# Editing a minibinder against a Paenibacillus DUF3892 protein

The target is a DUF3892 domain-containing protein from Paenibacillus.

Target sequence: MDANRVIAVRVGPPETAEHHITHFKMESRAEMTQYEMIVYVQATPKTYYTYAGEKKTYLEIGRTVERVPYVRTHSDSTPDNNLLNLPRF

Starting binder sequence: SLEEIREELREVRRDIRFVKKLIKTLKRPKEDYEYEYEHKAKSPEAKEAYKKLIKALKDMIEEFEELLEELEEKERELEAQL

Structure prediction before any mutation:
């Protein structure tokens, strides 16, 4: 049960982008808000991750055009590595 | 148009609220790691690890406080256009 692995997401409307994610479910069963995940991902790089199939992908901080932070998968990911592809909870 | 300015203003105000909550969310872990550094760190390696984490949190607070100032300036500029 890995506290660093994201396995599911809760998304608020309009649910079309990763910055609409409100909560993350960890494999340990912990729930993390977007705020908490931003803090932890930025503080400890290359720690939090997800799987797209067999591919382990670390989480990183993205920025909107206004420079507001959000959590995303690493930028060299194909569309199938997007956090929005995870199950909902 | 005035409606476009009003929409931008709503978005900026939403961003301001979000960033304020981020700053608040950072303060507790920073305080907790400072306490652990002073009272719980057992080895030079542990002390160094805590120092790096505390610095990262401090740098994030400073960065987000700067972003907040920029957003608040943008809010004032948009308000002046109404």
């Amino acid at each position: 049960m890995d506290a660093n692995r994201v396995i599911a997401v809760r998304v608020g409307p309009p649910e079309t982008a990763e910055h609409h994610i409100t909560h993350f479910k960890m494999e340990s069963r912990a729930e993390m808000t977007q705020y908490e995940m931003i803090v932890y991902v930025q503080a400890t790089p290359k720690t939090y991750y997800t799987y797209a199939g067999e591919k382990k992908t670390y989480l990183e901080i993205g920025r909107t055009v206004e420079r507001v932070p959000y959590v995303r998968t690493h930028s060299d990911s194909t569309p199938d590595n997007n956090l929005l592809n995870l199950p909902r909870f | 148009s005035l409606e476009e300015i009003r929409e931008e203003l709503r978005e900026v105000r939403r961003d301001i609220r979000f960033v304020k909550k981020l700053i608040k969310t950072l303060k507790r872990p920073k305080e907790d790691y400072e306490y652990e550094y002073e009272h719980k760190a057992k080895s030079p390696e542990a002390k160094e690890a805590y120092k790096k984490l505390i610095k990262a949190l401090k740098d994030m607070i400073e960065e987000f406080e700067e972003l907040l100032e920029e957003l608040e300036e943008k809010e004032r500029e948009l308000e002046a256009q109404l």

Nothing here has been measured, and every structure and effect on binding is a computed prediction.

## 1. L22V

Q: Is binding to the target diminished in the L22V variant?

A: Yes, predicted binding is greatly diminished. L22, on the binder's first helix, nestles against target Y35, I38 and P69, whereas the valine variant has no reliable placement. Valine is shorter and branches nearer the backbone, so it probably fits this hydrophobic patch poorly. The starting design remains the running best.

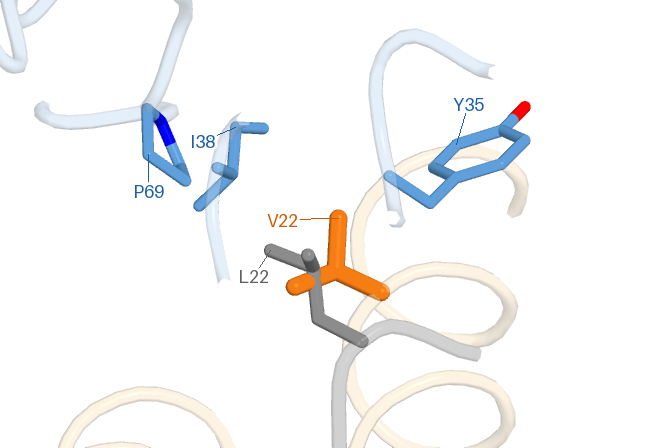
L22V beside target Y35, I38 and P69, with the old side chain gray, the new one orange and target residues blue. In every panel, a dashed line is a polar contact in that particular model; the text follows the consensus of the predictions, so the two can differ.

## 2. L67F

Q: Would L67F tighten or loosen the grip on the target?

A: Loosen it severely, the model predicts. L67, on the binder's second helix, lies against target R67. With phenylalanine the bound arrangement becomes uncertain, perhaps because a rigid ring cannot settle where leucine does. The edit is dropped.

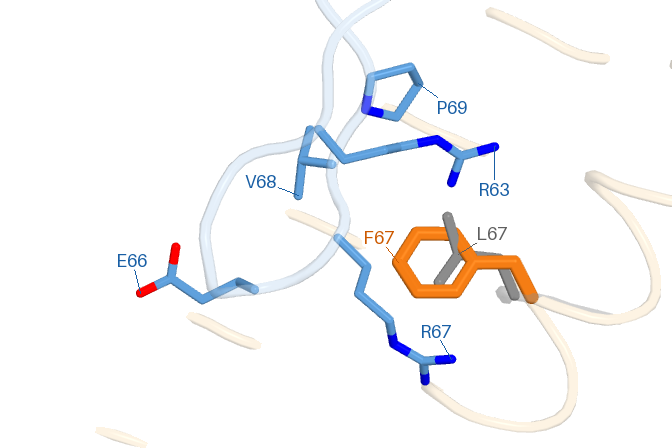
L67F with target R63, E66, R67, V68 and P69.

## 3. K21V+T25Y

Q: Does K21V+T25Y compromise binding relative to the running best?

A: Yes, it compromises predicted binding. Binder K21 rests on target Y35, and binder T25 meets target Y35 and E36. Shortening one while enlarging the other leaves no dependable model of the complex. Neither edit can be blamed alone, and neither is kept.

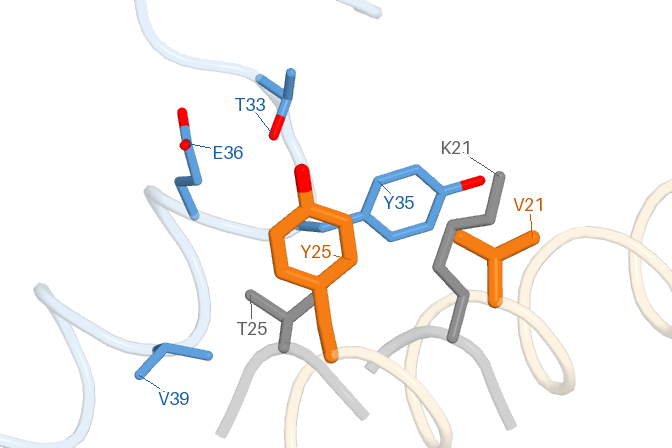
K21V+T25Y near target T33, Y35, E36 and V39.

## 4. F18W

Q: Is binding diminished in the F18W variant?

A: Yes, sharply, according to the prediction. Binder F18 sits among target Q34, Y35, I38 and V68. Tryptophan is also aromatic, but its larger ring system may not fit that space, and the variant cannot be placed with confidence. F18 stays.

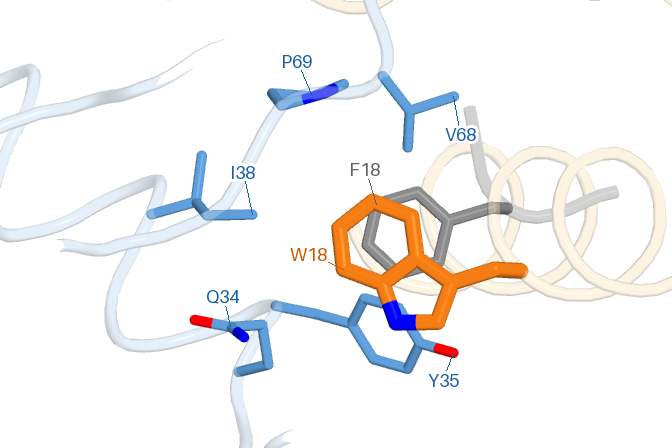
F18W among target Q34, Y35, I38, V68 and P69.

## 5. T25G

Q: Would T25G tighten or loosen the grip?

A: Loosen it, by prediction. Glycine removes the side chain that touches target Y35 and E36, and no clear binding mode emerges. Both the lost contact and glycine's tendency to destabilize helices could contribute. T25 stays.

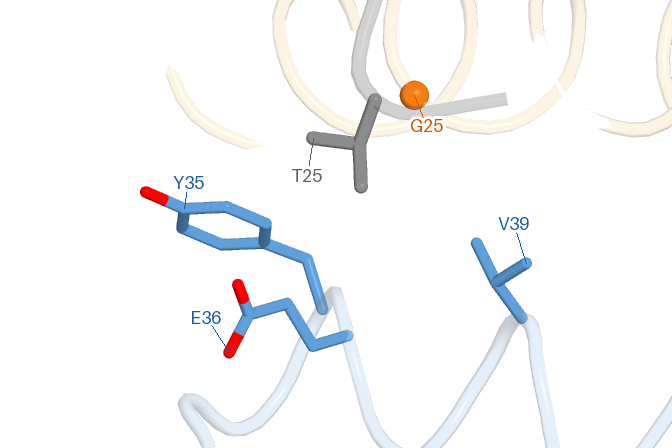
T25G opposite target Y35, E36 and V39.

## 6. F18A

Q: Does F18A compromise binding relative to the running best?

A: Yes, the computed loss is large. Only a methyl group remains of the side chain that meets target Q34, Y35, I38 and V68, and the binder's position becomes doubtful. Taken with F18W, this suggests a site that tolerates neither much more bulk nor much less. The edit is discarded.

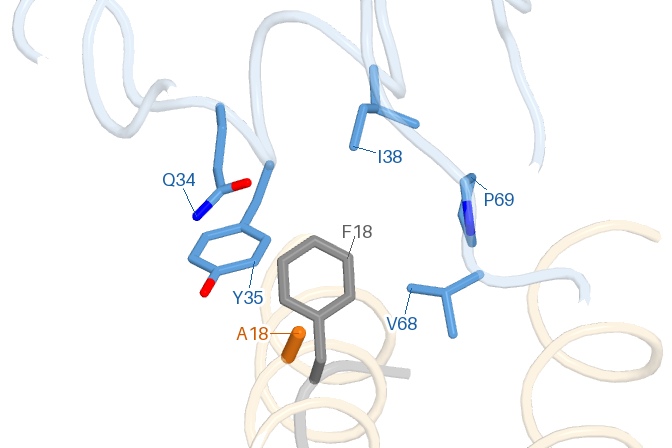
F18A with target Q34, Y35, I38, V68 and P69.

## 7. T25S+A56T

Q: Is binding diminished in the T25S+A56T variant?

A: No, predicted binding is about the same. Binder S25 keeps the contact with target Y35 but loses target E36. On the second helix, T56 grazes target A43, where alanine has no lasting contact, and binder K74 gains a salt bridge to target E66. A small hydroxyl side chain seems acceptable at position 25, although the edits could offset each other. The running best is unchanged.

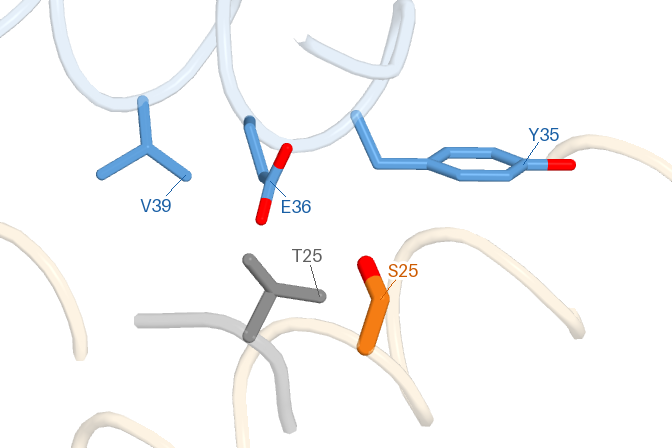
T25S beside target Y35, E36 and V39.

## 8. L26Y

Q: Would L26Y tighten or loosen the grip?

A: Likely neither, the model says. Tyrosine preserves leucine's contact with target V39 and reaches target Q42, forming a hydrogen bond, while binder V19 now touches target V68. The added contacts bring no evident gain, possibly because the hydrogen bond only replaces one to water. L26 is retained.

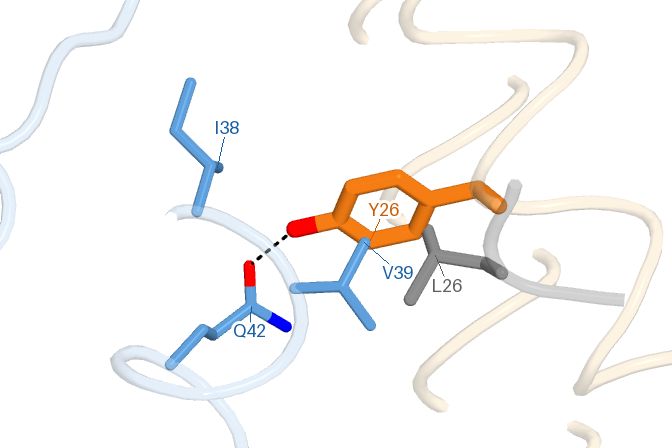
L26Y near target I38, V39 and Q42.

## 9. L22T

Q: Does L22T compromise binding relative to the running best?

A: Yes, predicted binding suffers badly. Threonine is shaped much like valine and brings a hydroxyl to the place where leucine meets target Y35, I38 and P69. No trustworthy complex results, plausibly because a short, polar side chain covers this patch poorly. L22 stays.

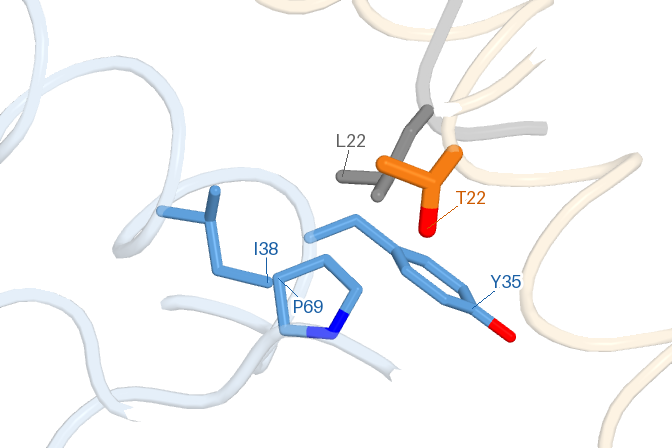
L22T facing target Y35, I38 and P69.

## 10. L22M

Q: Is binding diminished in the L22M variant?

A: Yes, it is expected to fall steeply. Methionine is hydrophobic and long enough to reach target Y35, I38 and P69, yet the model cannot settle on a placement. The patch apparently favors leucine's particular branched shape as well as its greasiness. The edit is dropped.

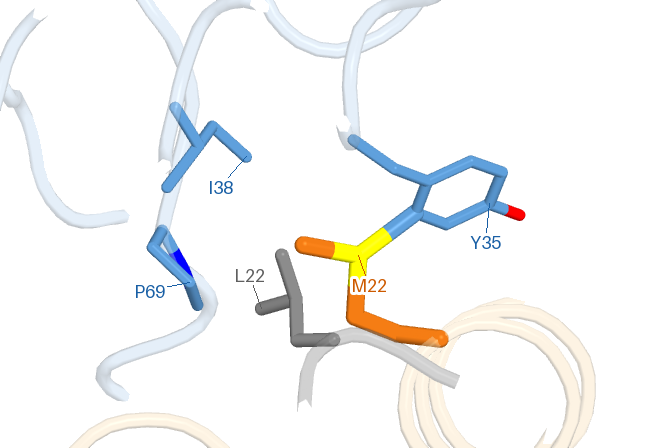
L22M beside target Y35, I38 and P69.

## 11. T25W

Q: Would T25W tighten or loosen the grip?

A: Loosen it, in the prediction. Threonine fits against target Y35 and E36, while tryptophan leaves the complex poorly defined. Since glycine also loses ground, position 25 seems to need a side chain, but a small one. The starting design is still the running best.

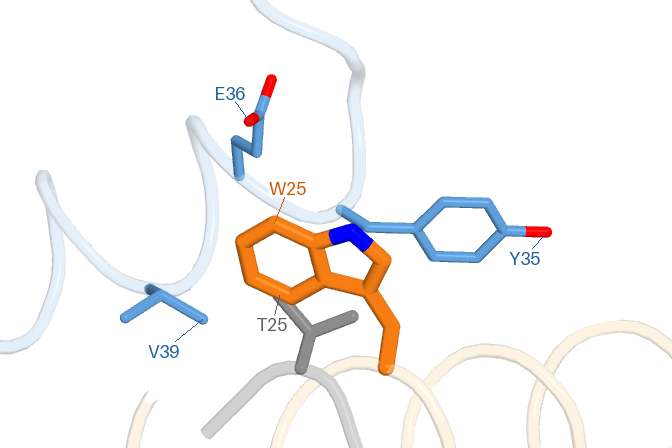
T25W with target Y35, E36 and V39.

## 12. F18R

Q: Does F18R compromise binding relative to the running best?

A: Yes, modelled binding is far weaker. A flexible, charged side chain replaces the ring lodged among target Q34, Y35, I38 and V68, and no convincing arrangement is found. Burying a charge against this largely nonpolar surface is probably costly. F18 stays.

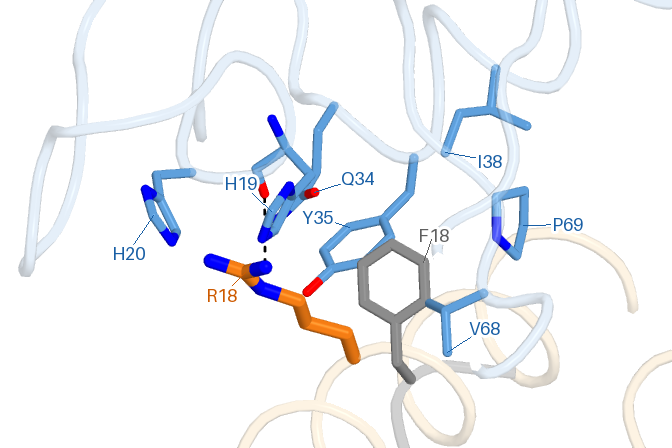
F18R with target H19, H20, Q34, Y35, I38, V68 and P69.

## 13. F18L

Q: Is binding diminished in the F18L variant?

A: Yes, though the predicted loss is smaller than with tryptophan, alanine or arginine. The placement is again uncertain, so leucine's contacts are unknown. It may preserve some hydrophobic contact around target I38 and V68 while lacking phenylalanine's broad, flat face. The edit is not kept.

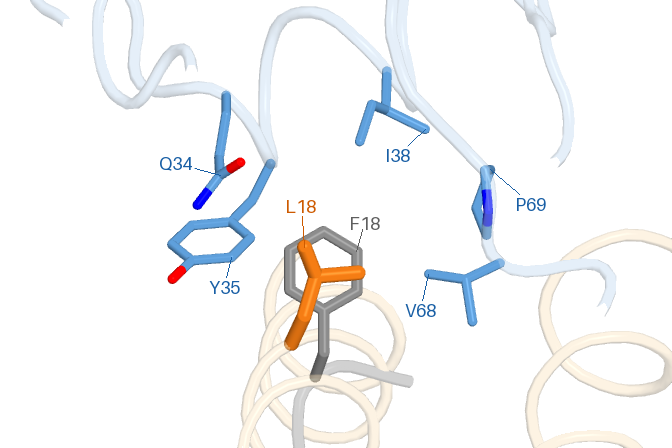
F18L among target Q34, Y35, I38, V68 and P69.

## 14. D15A+T25Y

Q: Would D15A+T25Y tighten or loosen the grip?

A: Loosen it greatly, the model predicts. Binder D15 touches target V68 and lies near the like charge of target E66, so alanine might relieve some repulsion. Tyrosine, however, may crowd target Y35 and E36 where threonine fits. With no reliable structure and neither edit tried alone, the cause stays open. Both are dropped.

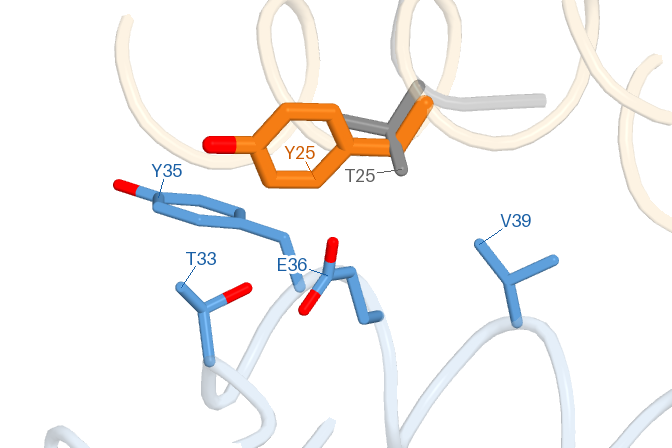
T25Y near target T33, Y35, E36 and V39, with the variant laid onto the earlier design's pose.

## 15. L71Y

Q: Does L71Y compromise binding relative to the running best?

A: No, it roughly matches it in predicted binding. Neither leucine nor tyrosine at this second-helix position keeps in contact with the target. The binder does sit differently, but the contacts do not explain why. The running best stands.

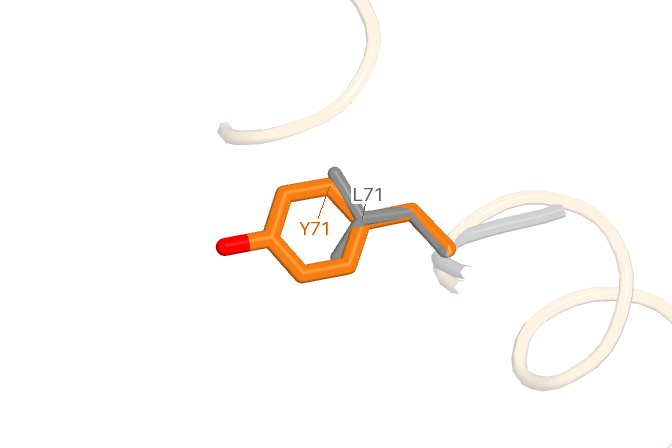
L71Y with the old binder laid onto the new pose and no target residue near enough to draw.

## 16. F18R+E63D

Q: Is binding diminished in the F18R+E63D variant?

A: Yes, computed binding drops heavily, and the complex is left unresolved. Binder E63 forms a hydrogen bond to target Q42 and a salt bridge with target R63, which the shorter aspartate might struggle to reach. But F18R alone already causes a large loss, so this says little about E63D. Neither edit is kept.

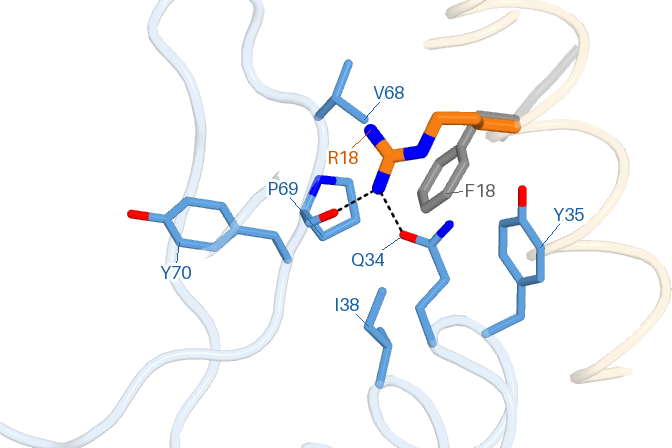
F18R beside target Q34, Y35, I38, V68, P69 and Y70.

## 17. K42T+E66Q

Q: Would K42T+E66Q tighten or loosen the grip?

A: Probably neither, by prediction. Binder K42 lies in a loop and binder E66 on the second helix, and neither position steadily engages the target before or after. That likely explains why removing their charges matters little. The starting design remains the running best.

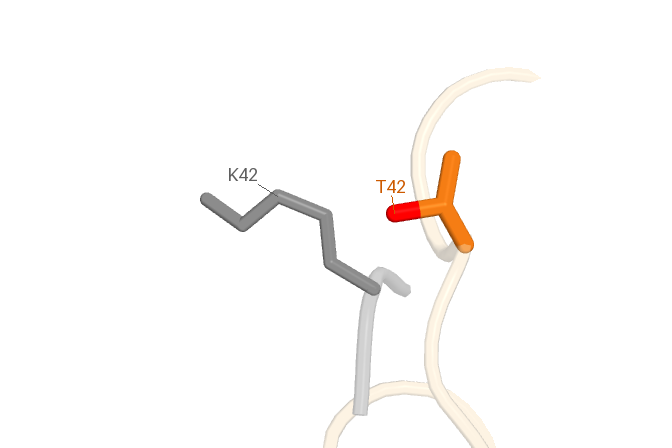
K42T, with no target residue close enough to appear.

## 18. F64Y

Q: Does F64Y compromise binding relative to the running best?

A: No, it is a large predicted improvement. F64, on the binder's second helix, touches target P69. Tyrosine keeps that contact, lies against target Q42 and R63, and forms hydrogen bonds to them. The added hydroxyl appears to reach polar partners while the ring keeps its hydrophobic role. This variant becomes the running best.

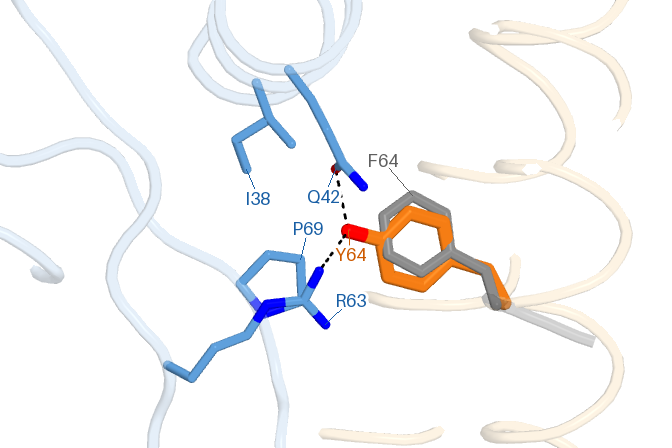
F64Y among target I38, Q42, R63 and P69.

## 19. P29I+E65K

Q: With F64Y carried forward, is binding diminished in the P29I+E65K variant?

A: No, predicted binding is enhanced. Binder P29, on the first helix, has no persistent target contact, but isoleucine lies against target E36, V39 and Y40, and neighboring binder R28 gains a salt bridge to target E36. Replacing proline may also steady the helix. Binder position 65 makes no lasting contact either way, so the contacts point toward P29I, though no variant separates the edits. Both are kept.

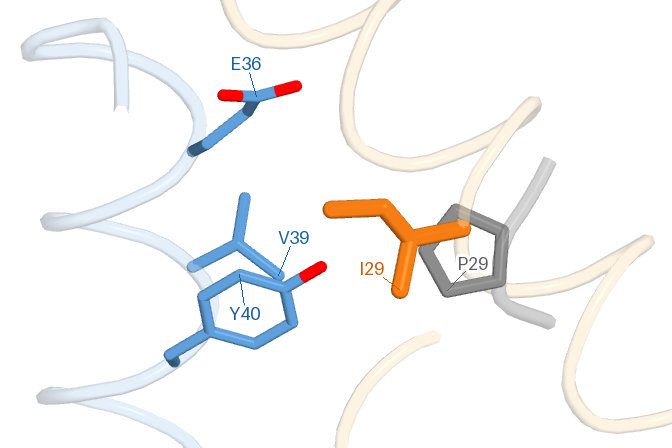
P29I beside target E36, V39 and Y40.

## What the target wants from a binder

The best design overall carries P29I+F64Y+E65K. It is predicted to bind far better than the start, and its interface is modelled with confidence.

Final binder sequence: SLEEIREELREVRRDIRFVKKLIKTLKRIKEDYEYEYEHKAKSPEAKEAYKKLIKALKDMIEEYKELLEELEEKERELEAQL

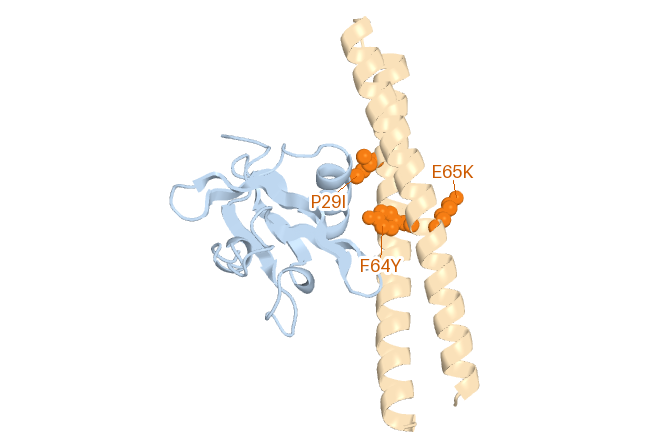
The whole final complex, with the target pale blue, the binder pale orange and the side chains changed by P29I+F64Y+E65K as orange spheres.

The predictions favor a closely fitted hydrophobic center, with binder F18 and L22 against the patch around target Y35, I38, V68 and P69. Every replacement tried at these positions weakens predicted binding, even the conservative ones. Nearby, binder position 25 seems best kept small, as threonine or perhaps serine, while position 26 accepts leucine or tyrosine against target V39.

Around that center, the clearest predicted gain comes from tyrosine at binder position 64, which pairs a ring against target P69 with hydrogen bonds to target Q42 and R63. The favored design also has isoleucine at position 29 beside target V39 and Y40, and leucine at position 67 along target R67. Binder R28, E63 and K74 form salt bridges with target E36, R63 and E66 respectively, though their separate worth is untested.

The predictions argue against resizing or charging binder F18, reshaping L22, placing glycine or a bulky aromatic at position 25, and putting phenylalanine at position 67.